Engineer: The target is a WG repeat-containing protein: MDEETLNLLPCALETRHGATYVVARYLPKLFGGERGPLVARILPGSGWSYIDRSGKVVVRHVAIMDNYASEFHYGLVRVNQDGKWGLADQEGRLVVPPSYDGILDYQPGVGWKVCTGCRSKTDGEHSWFEGGDWITLDRRGRKIR

The starting design is a 63-residue minibinder: RRRLALNLAAKQLRRLPGGRARVTYYNFNGKERTATIPLARVLALIESDDQQRFIKEMERARR

Predicted starting complex, target first:
């Protein structure tokens, strides 16, 4: 073996009919210990993504929580694309298109708190939102205020 | 020879002198980064599907 570069993901993803798939040979390893219909993985070009059992990349740009993909609540998950936040369902439909400047994780008894005009802040360990106008969406992503 | 990497956060590995490797990977934000780490250690890590452990090890190696 020469001291050369090894490309570790040269053919891990493929595109079919406008959809992206993890190639089939990886699926047993991804779902061997997974009981649900989706598994979260970091993928090239889409960050944290949810992948279904056929290998289809269903949700892309899943927002990060605790160094992992955000989890679904009531069938919706936070997505963040280029600083804009939205909510996607388990089939990848953008129930709330990426349009808010921030979305807090679902709060039982409250809903999804969302903001416009707020700014994301971090001290390297924690992240929070400052300022802006806040409203609440119900569990289905619809405005209640 | 075909090399199977199960860790989808590991993009590329370049062997370096002294038993080290330069690894290109995707961090927790999905951003491409590089780190230098002992070759034997990274080979053990990339065969695992545990992206969180892998990324934490790469981030430590960058310090």
């Amino acid at each position: 073996m020469d001291e050369e570069t090894l490309n570790l993901l040269p053919c891990a993803l493929e595109t079919r009919h406008g959809a992206t798939y993890v190639v089939a040979r990886y699926l047993p390893k991804l779902f061997g210990g997974e009981r649900g219909p989706l598994v979260a993985r970091i993928l090239p070009g889409s960050g944290w993504s949810y992948i279904d059992r056929s290998g289809k990349v269903v949700v892309r740009h899943v927002a990060i929580m605790d160094n992992y993909a955000s989890e679904f609540h009531y069938g919706l998950v936070r997505v963040n694309q280029d600083g804009k936040w939205g909510l996607a369902d388990q089939e990848g439909r953008l129930v709330v298109p990426p349009s808010y400047d921030g979305i807090l994780d679902y709060q039982p008894g409250v809903g999804w708190k969302v903001c416009t005009g707020c700014r994301s802040k971090t001290d390297g360990e924690h992240s929070w939102f400052e300022g802006g106008d806040w409203i609440t969406l119900d569990r289905r992503g619809r405005k209640i205020r | 020879r075909r090399r199977l990497a199960l860790n989808l956060a590991a993009k590329q590995l370049r062997r370096l002198p002294g038993g080290r490797a330069r690894v290109t990977y995707y961090n927790f934000n999905g951003k491409e980064r590089t780190a230098t780490i002992p070759l034997a250690r990274v080979l053990a890590l990339i065969e695992s599907d545990d992206q969180q452990r892998f990324i934490k090890e790469m981030e430590r190696a960058r310090r």

Where do they meet?

Analyst: The binder's first strand pairs with the target backbone at L6 and L8, and its opening loop lies against target helix residues Y26 and K29. Its second strand reaches target P44, and its second helix covers target R41, I42 and N67. These structures and all outcomes are computed, not measured.

Engineer: Binder Y26 rests on target P44. Is the Y26E mutant going to bind worse?

Analyst: Yes, it is predicted worse, so the parent, our best design so far, stays. The mutant has no reliable placement. Glutamate probably makes a poor partner for the nonpolar proline ring.

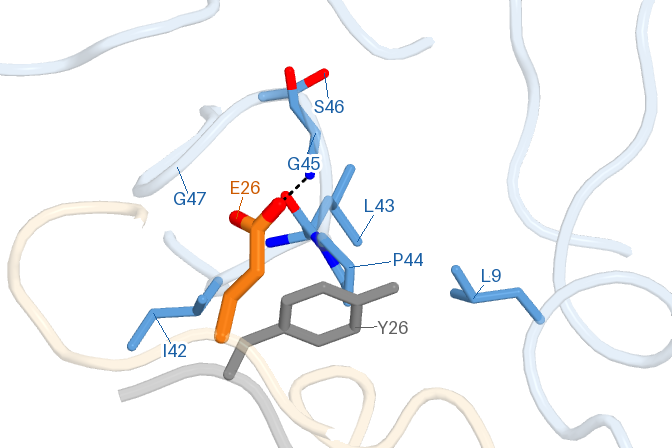
Y26E near target P44, with the old side chain gray, the new one orange and target residues blue. The close-ups each come from a single predicted structure, whose polar contacts are dashed; some don't hold up in repeat predictions, and the text doesn't count them.

Engineer: Binder loop residue L6 touches target Y26 and K29. With L6V, how would the design fare?

Analyst: Likely on par with the parent, which stays. Valine reaches only K29, while binder K11 gains a backbone hydrogen bond with target L9, perhaps compensating.

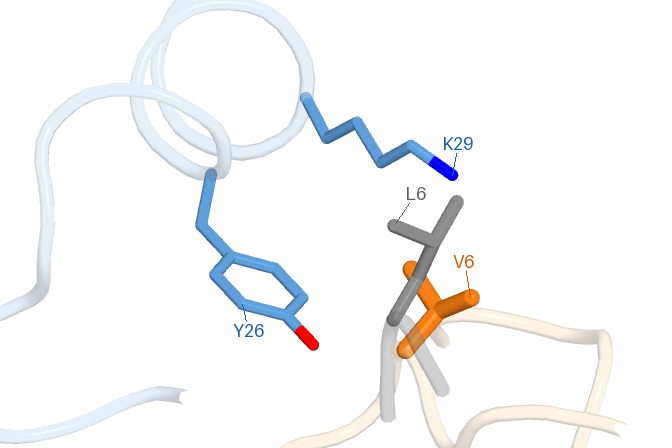
L6V beside target Y26 and K29.

Engineer: Q51, in the binder's second helix, lies against target R41 and I42 and hydrogen-bonds to the I42 backbone. Does Q51V hurt?

Analyst: Yes, it hurts predicted binding and is dropped. The pose is uncertain, but valine's short, nonpolar side chain cannot supply that hydrogen bond, a plausible cause.

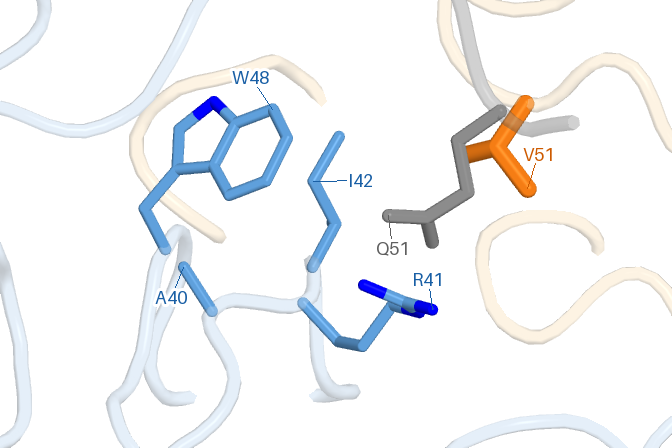
Q51V beside target R41 and I42.

Engineer: R15, in the binder's first strand, only grazes target D2, E3 and E4. Is R15K predicted to be the better binder?

Analyst: No, comparable, and it is not kept. Lysine packs against target E4, with a salt bridge and a backbone hydrogen bond, yet these extra contacts bring no clear benefit.

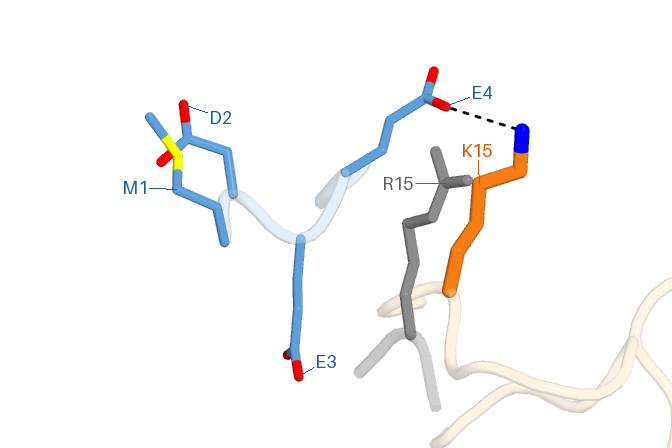
R15K near target D2, E3 and E4.

Engineer: Back to binder Y26, on target P44. Is Y26F going to bind worse?

Analyst: No, about equally in the prediction, and tyrosine stays. The placement is doubtful, but the contrast with glutamate suggests that the ring matters more than its hydroxyl.

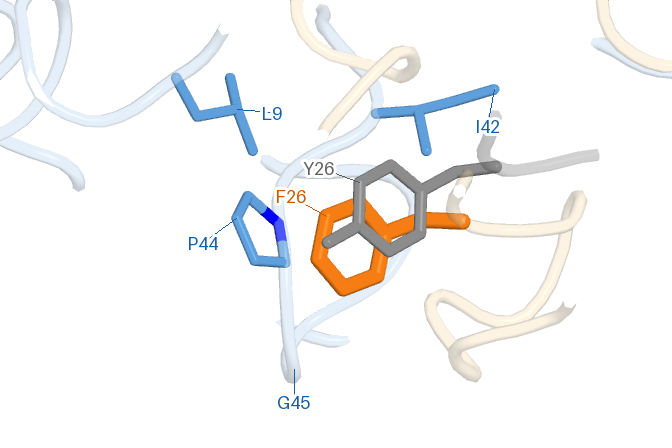
Y26F near target L9 and P44.

Engineer: How would Q51F fare, replacing the binder glutamine that contacts target R41 and I42?

Analyst: Likely worse than the parent, with no dependable pose. Both a small and a large hydrophobic replacement fall short, which points to glutamine's hydrogen bond.

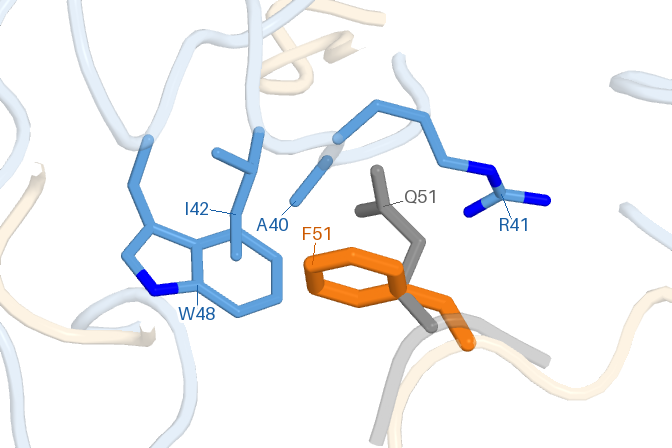
Q51F laid onto the parent's pose, near target R41 and I42.

Engineer: Its helix neighbour, binder Q52, hydrogen-bonds to the backbone of target N67 and touches target Y68. Does Q52A hurt?

Analyst: No, it helps predicted binding and becomes the parent. Alanine sits against both residues. Backbone hydrogen bonds appear from binder K11 to target L9 and binder G30 to target G45, and binder D50 hydrogen-bonds to target Y68. A smaller side chain may let the surfaces settle closer.

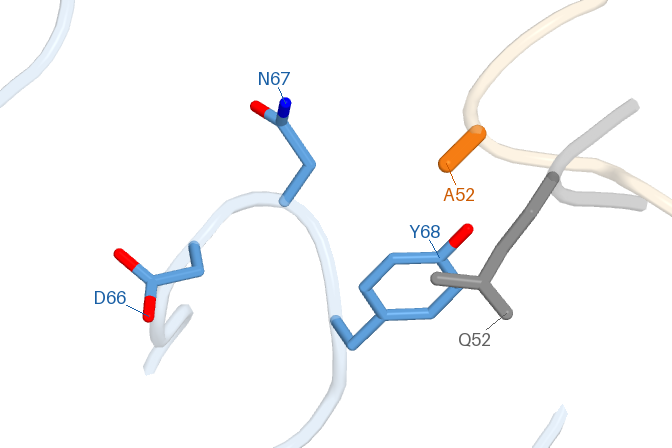
Q52A beside target N67 and Y68.

Engineer: In the binder's loops, L6 now touches target Y26, and F28 touches target I42, I64 and N67. Is L6G with F28M predicted to be better?

Analyst: Yes, and both carry forward. Glycine only brushes target K29. Methionine keeps phenylalanine's partners and adds a backbone hydrogen bond with target W48. Its flexibility may ease that pairing, but neither replacement can take the credit alone.

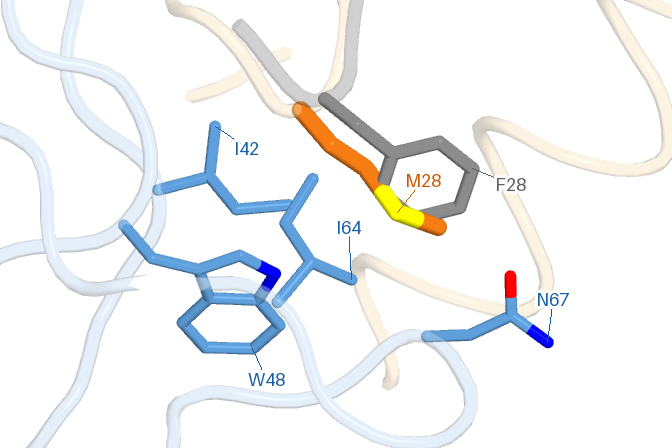
F28M among target I42, W48, I64 and N67.

Engineer: Binder loop residue A9 has no consistent target contact. Is A9I going to bind worse?

Analyst: No, it is predicted better and becomes the parent. Isoleucine reaches target I42. That hydrophobic contact apparently outweighs the packing lost between binder L8 and target L9, and between binder I46 and target L8.

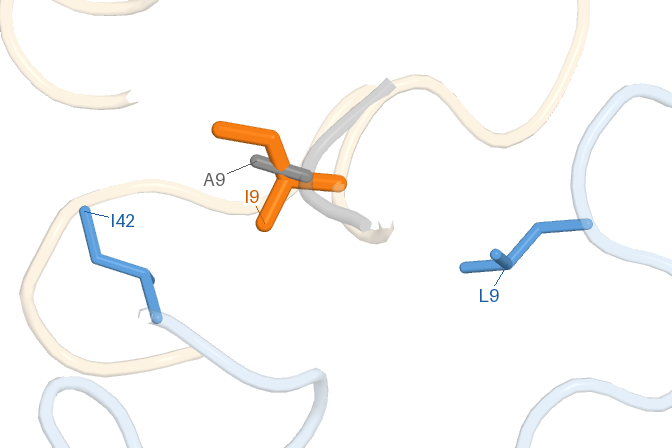
A9I near target L9 and I42.

Engineer: Binder L4 now rests on target L8, and binder K11 pairs with the backbone of target L8 and L9. How would L4Y with K11A fare?

Analyst: Likely far worse than the parent, so both are dropped. No trustworthy pose emerges. Alanine can still make backbone hydrogen bonds, so the old contacts do not readily explain the loss.

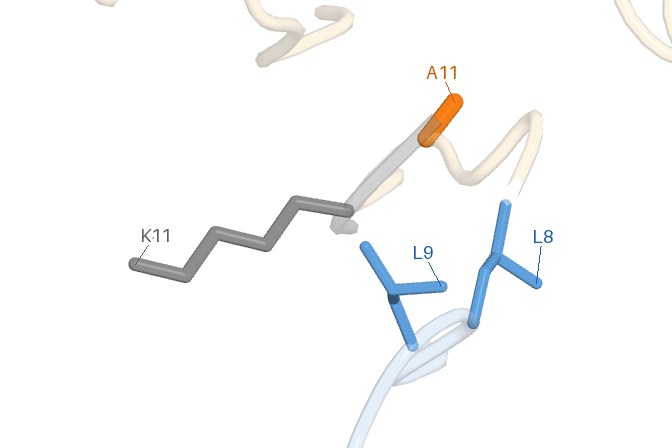
K11A laid onto the parent's pose, beside target L8 and L9.

Engineer: In the binder's loops, A10 skims target L8 and L9, and D50 hydrogen-bonds to target Y68. Does A10D with D50T hurt?

Analyst: Yes, predicted binding suffers greatly, and the parent stands. The placement is unresolved. A charge beside leucines could be responsible, as could a disrupted bond to Y68.

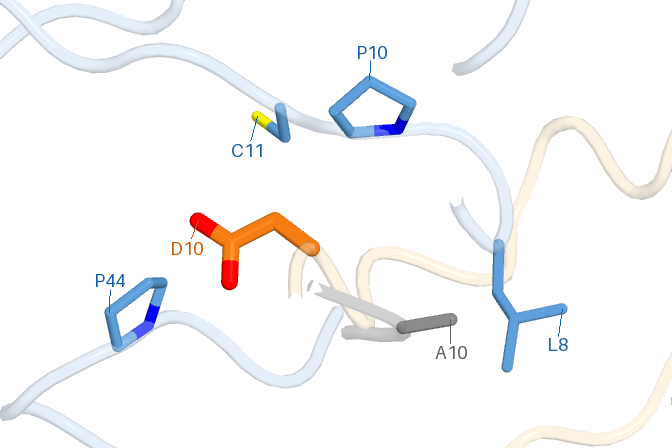
A10D near target L8, P10 and P44.

Engineer: Binder Y26 now lies against target L9 and P44. Is Y26R predicted to be the better binder?

Analyst: No, far worse, and it cannot be placed reliably. With either charge disfavored and phenylalanine tolerated, this nonpolar patch seems to prefer an uncharged ring.

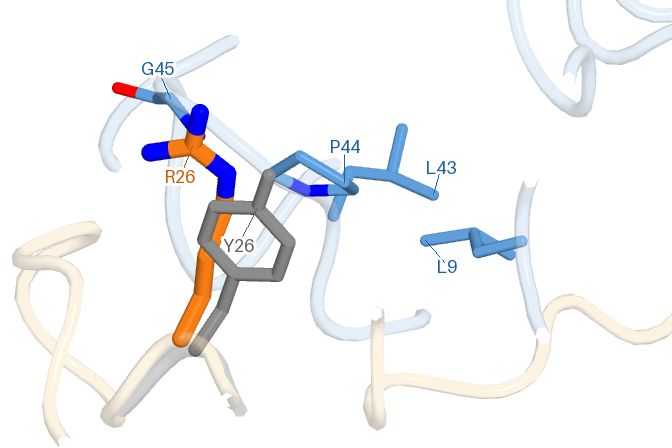
Y26R laid onto the parent's pose, near target L9 and P44.

Engineer: Binder loop residue N7 hardly reaches target K29. Is N7Y going to bind worse?

Analyst: No, it is expected to bind about equally, and is not kept. Tyrosine lies against target Y26, K29 and L30 and hydrogen-bonds to that Y26's backbone. Binder L8, D50 and A52 also gain packing. The contacts do not explain why no improvement follows.

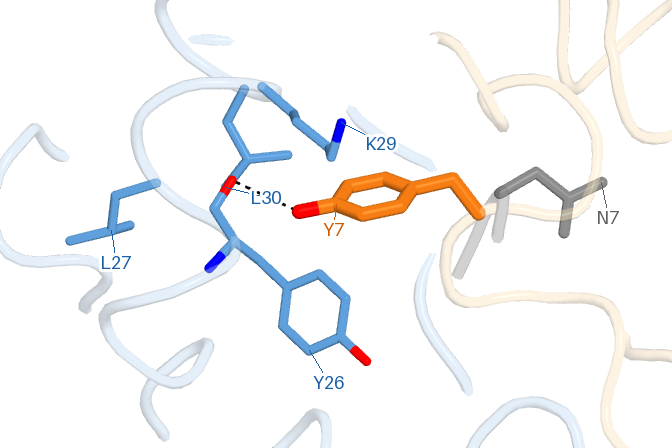
N7Y beside target Y26, K29 and L30.

Engineer: Binder M28 pairs with the backbone of target W48 and touches target N67. How would M28Y fare?

Analyst: Likely worse, so methionine stays. Tyrosine retains those contacts and adds target I42 and I64, while binder D49 gains a salt bridge with target R41. A rigid ring might fit less comfortably, though the contacts show no cause.

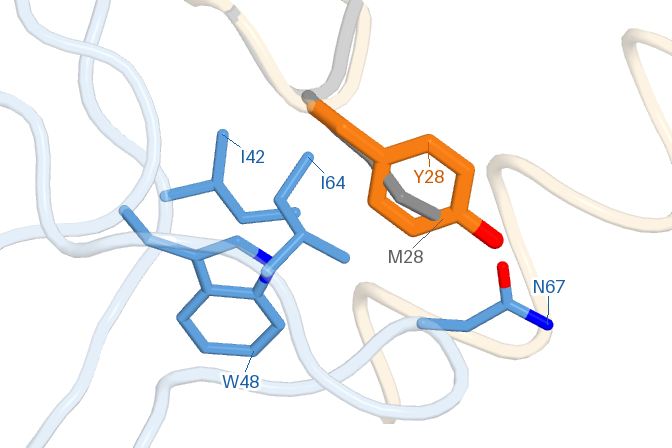
M28Y among target I42, W48, I64 and N67.

Engineer: Binder L4 sits on target L8, and binder strand residue R14 grazes target E4 and T5. Does L4Y with R14D hurt?

Analyst: No, predicted binding is essentially unchanged, and the parent stays. Tyrosine covers target L6 and L8, and aspartate hydrogen-bonds to target T5. Hydrogen bonds from binder K11 to target L9 and binder Q12 to target N7 disappear, perhaps cancelling the gains. Tolerance of L4Y here casts suspicion on K11A earlier, without isolating it.

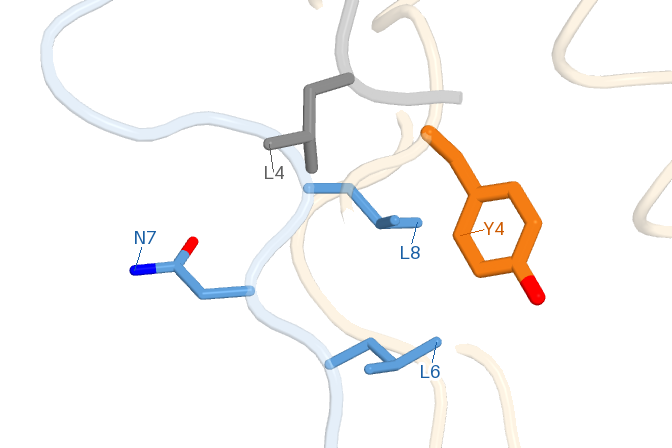
L4Y beside target L6 and L8.

Engineer: Binder loop residue N29 lightly touches target G45, S46, G47 and I64, and binder helix residue I55 presses on target I42. Is N29H with I55V predicted to be better?

Analyst: Yes, and the pair becomes the parent. Histidine's contacts are equally faint, and valine only brushes I42. Binder L8 gains packing on target L43, and binder A52 on target N67, so the benefit may come from a subtle resettling.

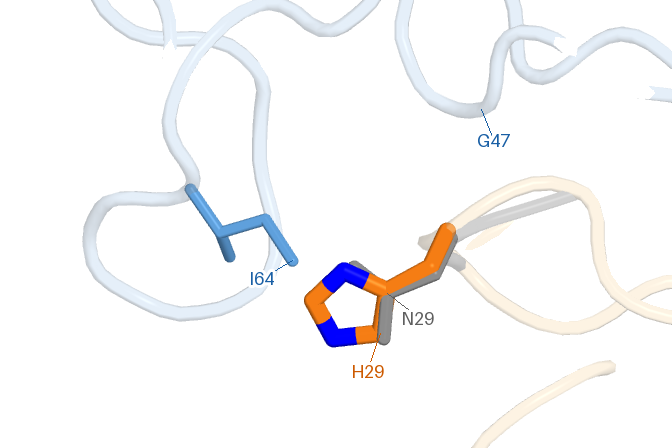
N29H near target G47 and I64.

Engineer: H29N reverts the binder histidine skimming target G45 to G47 and I64. Is that mutant going to bind worse?

Analyst: No, about equally by prediction, and histidine stays. Asparagine makes the same light contacts, though binder L8 loses target L43. This suggests that I55V supplies most of the preceding gain.

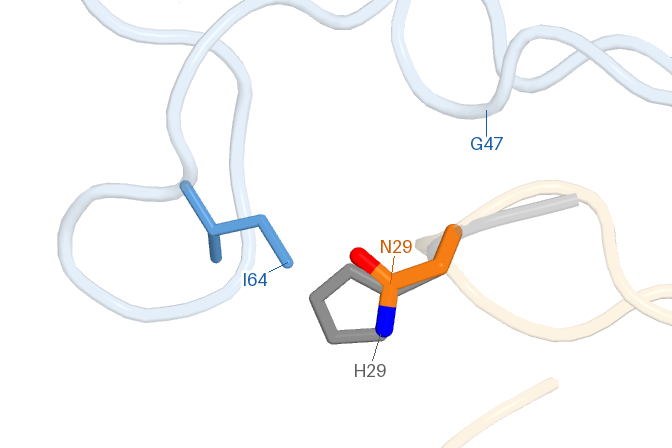
H29N near target G47 and I64.

Engineer: Which design comes out best overall?

Analyst: The one carrying L6G, A9I, F28M, N29H, Q52A and I55V, predicted to bind far better than the start, with a confidently modelled interface: RRRLAGNLIAKQLRRLPGGRARVTYYNMHGKERTATIPLARVLALIESDDQARFVKEMERARR

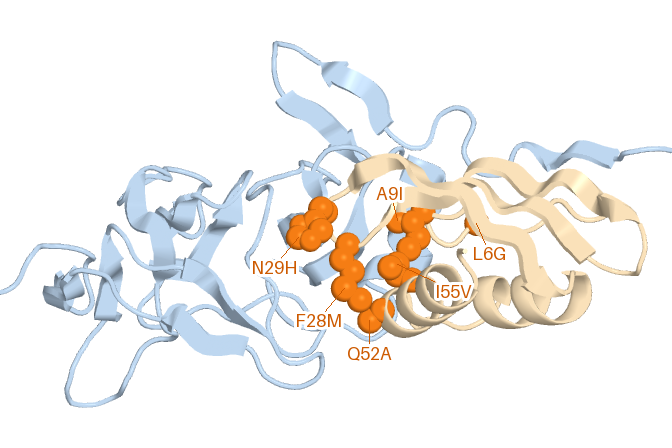
The final complex, with the target pale blue, the binder pale orange and side chains that differ from the start as orange spheres.

Engineer: What does this target want from a binder?

Analyst: The predictions favor backbone pairing in two regions. Binder K11, L13 and R15 pair with target L8, L6 and E4, and binder M28 and G30 with target W48 and G45. Around target I42, they favor a hydrophobic isoleucine at binder position 9 and a hydrogen-bonding glutamine at 51. Binder position 26 suits an aromatic ring against target L9 and P44, and 28 does better with methionine than tyrosine. Smaller side chains suit binder 52 and probably 55.

On the binder, they argue against charge at 26, hydrophobic replacements at 51, and the pairs L4Y with K11A and A10D with D50T. Extra contacts alone, as at binder 7 and 15, bring no clear predicted gain.